Q: Which surface of the target, a DUF5104 domain-containing protein from Flavobacterium, does this nanobody cover?

Target: MKILKTLFILAFLTFLSCKKEDKSFETPEKVAAHTFEVLKNIDKKTNEEFLQEVMTYQELKDLANNPNAKLGEIVKSKFESVSQKAFTDTSIRDFNDIKETGKTYNIDWSSITFSEFKHLVIEFDNMKGLRVETYFKNKDGQIYFVKSQSFYDGKGYRIVKLAEIVPKR

Starting nanobody: EVQLVESGGGVVQPGRSLRLSCAASGFPISSFGMSWVRQAPGKGLEWIGDIDNRGDTYYNPSLKSLVTISRDDSTNTLYLQMNSLRAEDTAIYYCAKDSYGGLFFPDLWGKGTLVTVSS

A: It spans helices and neighbouring strands, where charged side chains mix with hydrophobic ones. All structures and binding outcomes here are computed predictions, not measurements. Numbering is sequential along each chain, without an antibody scheme. Each step mutates the reference, the best nanobody so far.

Q: Does F104E, in CDR3, leave predicted affinity intact?

A: No, predicted affinity drops. F104 rests against target K78, F79 and F151, whereas glutamate makes only a backbone hydrogen bond with K78. A charge probably suits this partly aromatic patch poorly.

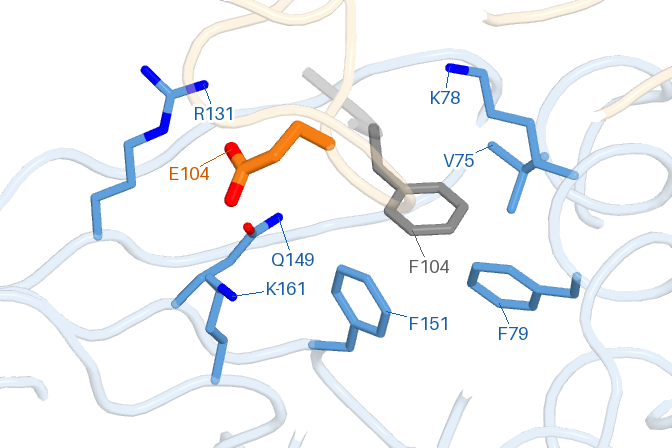
F104E, old side chain gray and new orange, with target residues including K78, F79 and F151 in blue. Here and below, any dashes link polar atoms that lie close in one sampled model; the description keeps to bonds found in a majority of the models.

Q: Could Y100F, also in CDR3, cost the binder some grip?

A: No, the modelled grip tightens, and this becomes the reference. Tyrosine touches target R131 and K147; phenylalanine lies along K147, S148, Q149 and K161. Losing the hydroxyl may let the ring settle better against these strands.

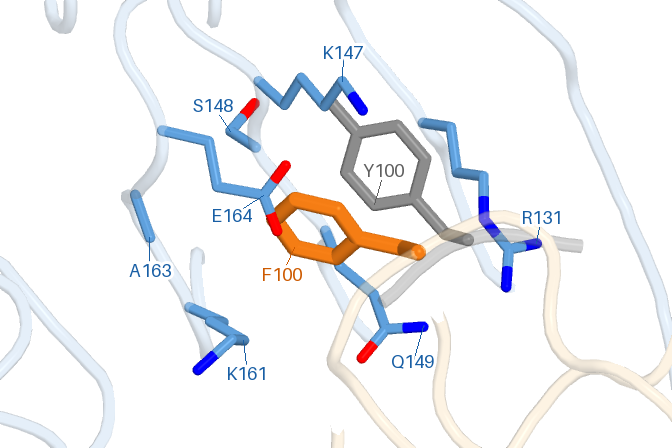
Y100F with target R131, K147, S148, Q149 and K161.

Q: Up, down, or flat: predicted binding after Y59S in CDR2?

A: Down. Both side chains merely graze target S81, so the contacts don't explain the loss.

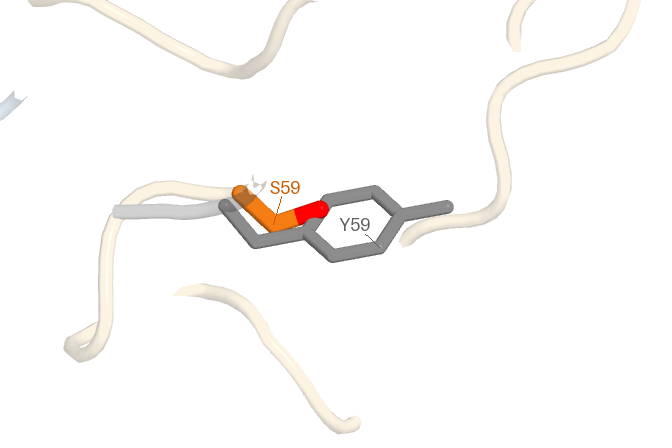
Y59S, with no target residue near enough to draw.

Q: Is F100N predicted to strengthen or weaken binding?

A: Predicted to weaken it. Of the ring's partners, asparagine keeps only target Q149, and binder F105 loses target K128. A small polar group seems unable to cover this surface.

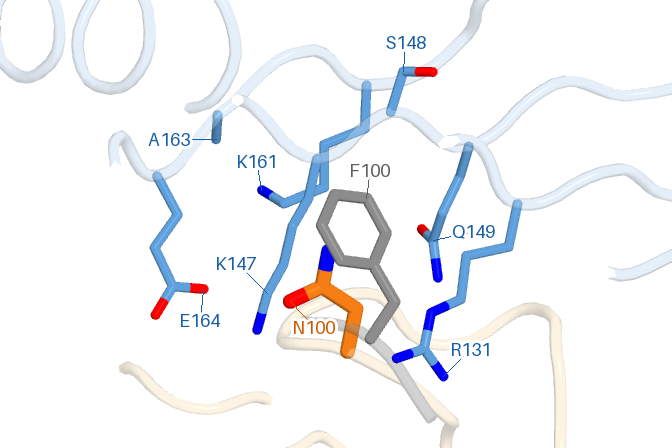
F100N with target K147, S148, Q149 and K161.

Q: Is the CDR3 variant F105E predicted to bind more strongly?

A: No, it is predicted to bind far more weakly. F105 nestles among target I122, E123, F124, M127, K128, G129, Q149 and F151, and glutamate retains just I122. This largely hydrophobic site probably needs bulk without charge.

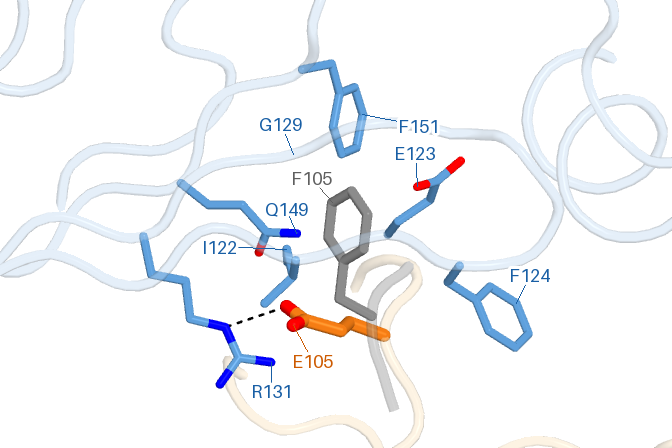
F105E with target I122, F124, G129 and F151.

Q: Consider R54Y in CDR2. Does it raise, lower, or preserve predicted binding?

A: Raises it, giving a new reference. Arginine forms salt bridges with target D94 and D97 but sits near the positive R93 and K161. Tyrosine hydrogen-bonds to both aspartates and the D94 backbone while leaning on target T90 and R93, plausibly satisfying the acids without repulsion. Binder Y58 also gains contact with target V82.

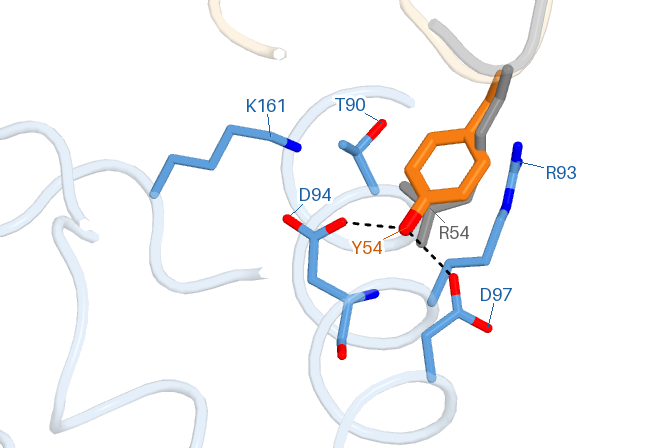
R54Y with target T90, R93, D94, D97 and K161.

Q: Does Y58T, in CDR2, leave predicted affinity intact?

A: No, it is predicted to drop. Contact shifts from target V82 to S81, which also gains a backbone hydrogen bond with binder Y59. Apparently that cannot replace a ring against valine.

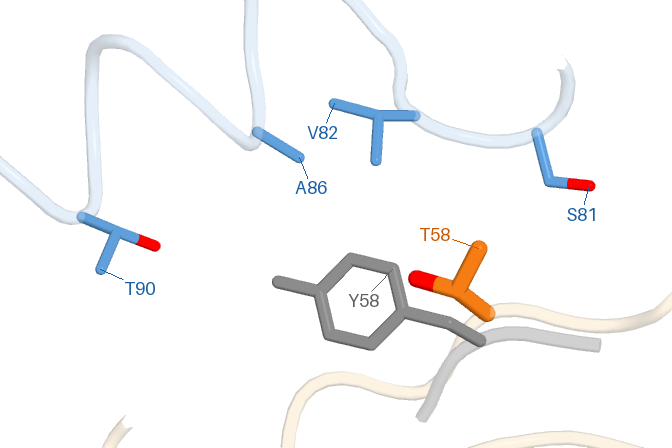
Y58T with target S81, V82, A86 and T90.

Q: Could Y54R, S99D and F100W together cost some grip?

A: Yes, the modelled grip loosens greatly. R54 is again near target R93 and K161, and binder Y58 loses target V82. In CDR3, D99 gives up serine's packing with target R131 and hydrogen bond to Q149, while W100 trades target Q149 for R131. Binder D98 gains a salt bridge to that arginine, but the mutations' separate effects can't be untangled here.

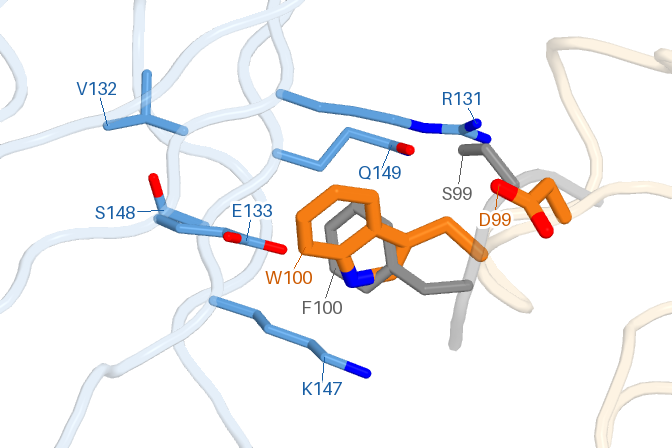
F100W and S99D with target R131, K147, S148 and Q149.

Q: Up, down, or flat: predicted binding after D98S in CDR3?

A: Flat, so the reference keeps D98. Aspartate only brushes target Q149 here and serine makes no lasting contact, so there seems little to lose.

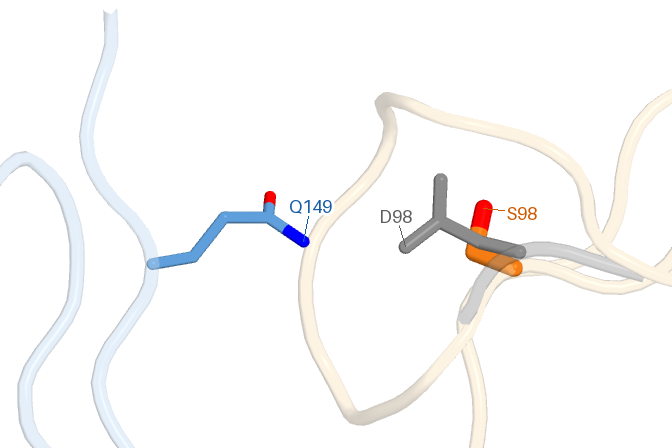
D98S with target Q149.

Q: Is P106W, in CDR3, predicted to strengthen or weaken binding?

A: Predicted to weaken it. Tryptophan keeps proline's contact with target F124 and adds I74 and K78. However, binder F104 and F105 both lose target M127, and F105 loses target E123. The added bulk may displace these neighbours.

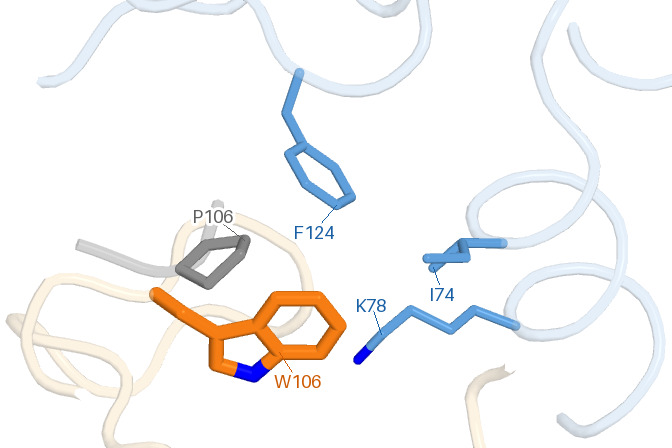
P106W with target I74, K78 and F124.

Q: Is P106L predicted to bind more strongly?

A: No, more weakly. Leucine still meets target F124, and binder S35 gains a hydrogen bond to target K78, but binder F104 again loses target M127. Both replacements suggest that proline's rigidity helps shape the loop.

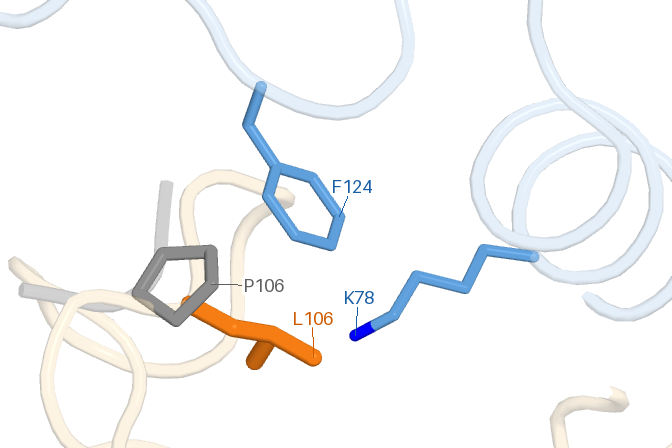
P106L with target K78 and F124.

Q: Consider S35D, F100K and P106V. Do they raise, lower, or preserve predicted binding?

A: They lower it sharply. In CDR1, D35 turns a glancing contact with target K78 into a salt bridge, and binder D98 forms another. K100 leaves target K147, S148 and Q149 for K161 and E164. V106 keeps target F124, but binder F104 loses target M127. The new charge pairs apparently cannot offset the lost packing, though no single mutation can be blamed.

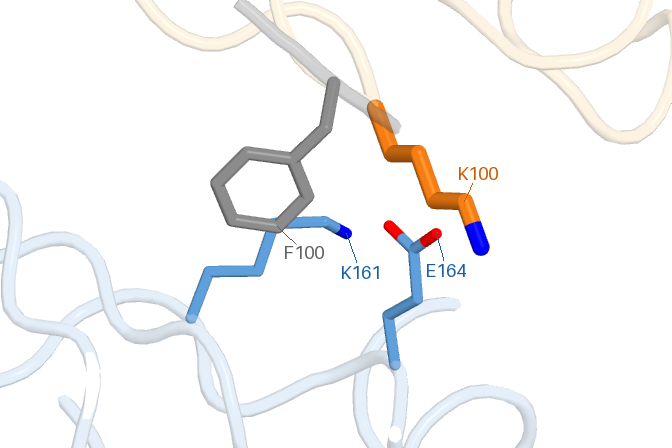
F100K with target K161 and E164, the old binder overlaid on the new pose.

Q: Does Y54S leave predicted affinity intact?

A: No, predicted affinity falls steeply. Serine hydrogen-bonds to target R93 but loses tyrosine's packing and its bonds to target D94 and D97. It is probably too short to span the site.

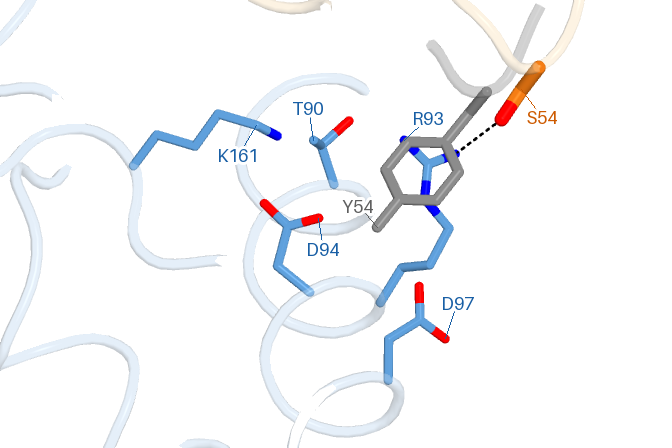
Y54S with target T90, R93, D94 and D97.

Q: Could Y54D cost the binder some grip?

A: Yes, the modelled grip loosens greatly. A salt bridge with target R93 replaces tyrosine's whole network. Aspartate lacks the ring's reach, and target D94 and D97 may repel it.

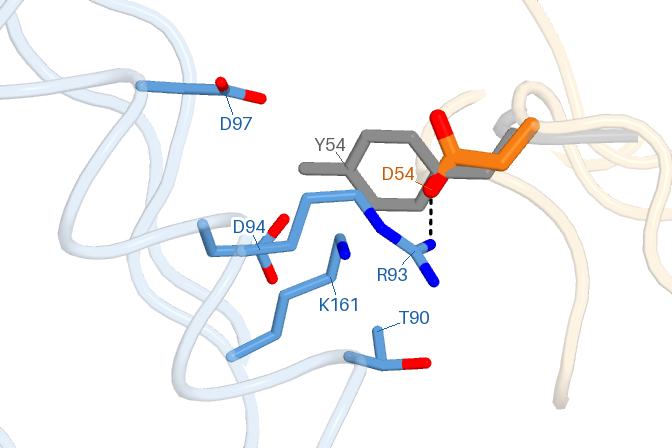
Y54D with target R93, D94, D97 and K161.

Q: Up, down, or flat: predicted binding after Y58W?

A: Down. Tryptophan keeps target V82 and adds A86, so the contacts alone don't account for the decline.

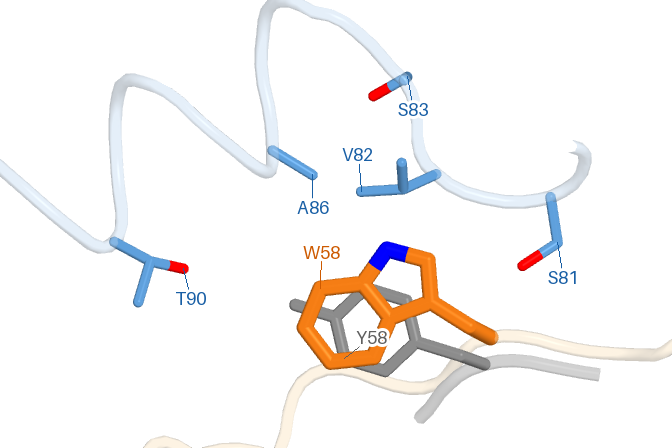
Y58W with target S81, V82 and A86.

Q: Are G102F, L103A and F104Y, all in CDR3, together predicted to strengthen or weaken binding?

A: Predicted to strengthen it, and all three enter the reference. Where glycine hardly reaches target K161, F102 covers target Q149, V160 and K161. A103 preserves the backbone hydrogen bond to target K78, and Y104 keeps target K78, F79, M127 and F151. Binder D98 gains a salt bridge with target R131, while binder S99 and L45 lose their packing with target R131 and I74, respectively. The new ring may fill unused space, but its contribution isn't isolated.

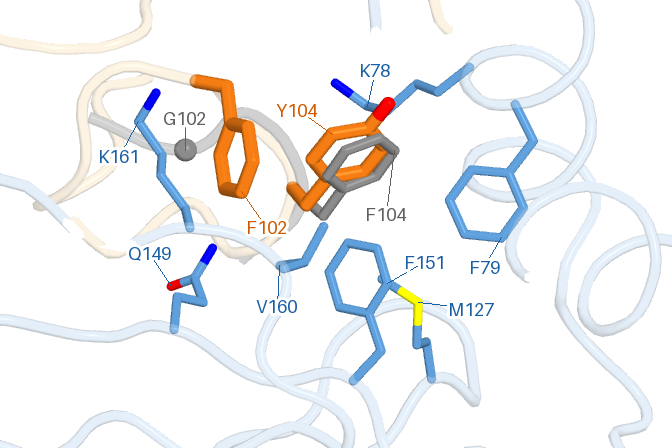
F104Y and G102F with target K78, F79, F151, V160 and K161.

Q: Is the variant with Y54R, F102G and P106L predicted to bind more strongly?

A: No, more weakly. R54 regains its salt bridges along with its like-charged neighbours, and G102 gives up the packing against target Q149, V160 and K161. L106 keeps target F124, but binder Y104 loses target K78 and M127. Each mutation could contribute.

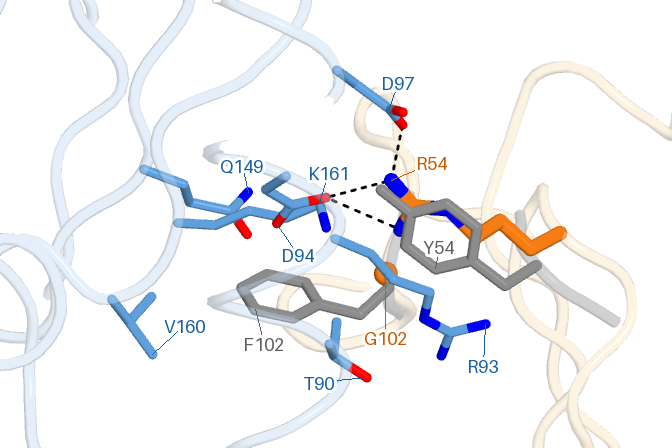
Y54R and F102G with target R93, D94, D97, V160 and K161.

Q: Which design comes out best?

A: The one carrying R54Y, Y100F, G102F, L103A and F104Y. It is predicted to bind far better than the starting nanobody, with a confidently modelled interface.

Its sequence: EVQLVESGGGVVQPGRSLRLSCAASGFPISSFGMSWVRQAPGKGLEWIGDIDNYGDTYYNPSLKSLVTISRDDSTNTLYLQMNSLRAEDTAIYYCAKDSFGFAYFPDLWGKGTLVTVSS

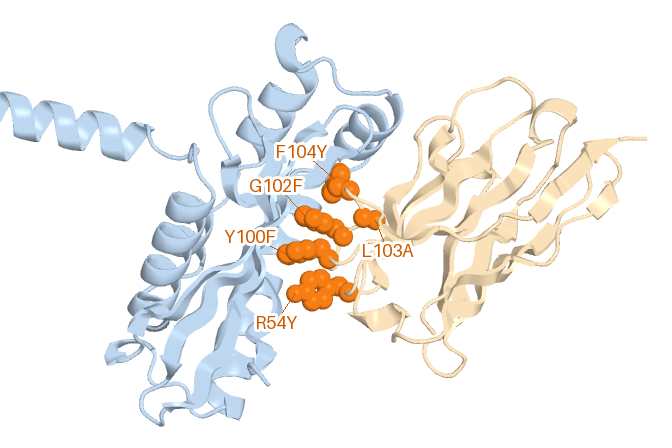
The final complex, target pale blue and binder pale orange, with side chains that differ from the start as orange spheres.

Q: What does this target want from a binder?

A: The predictions favor an aromatic CDR3: F105 in the site around target F124 and F151, phenylalanine or tyrosine at 104 beside target F79, F100 along the strands, and possibly a ring at 102. Proline is preferred at 106, while 103 bonds through its backbone and can be small. In CDR2 they favor tyrosine at 54, for packing and hydrogen bonds amid mixed charges, and at 58 and 59.

The best model also has binder D50, D56, D98 and D107 in salt bridges, with framework W47 and W109 packed against the target. Of these, only D98 is mutated, with little effect in an earlier reference.

The predictions argue against replacing interface rings with small or charged residues, even for a salt bridge, and against enlarging binder positions 58 or 106 just to add contacts.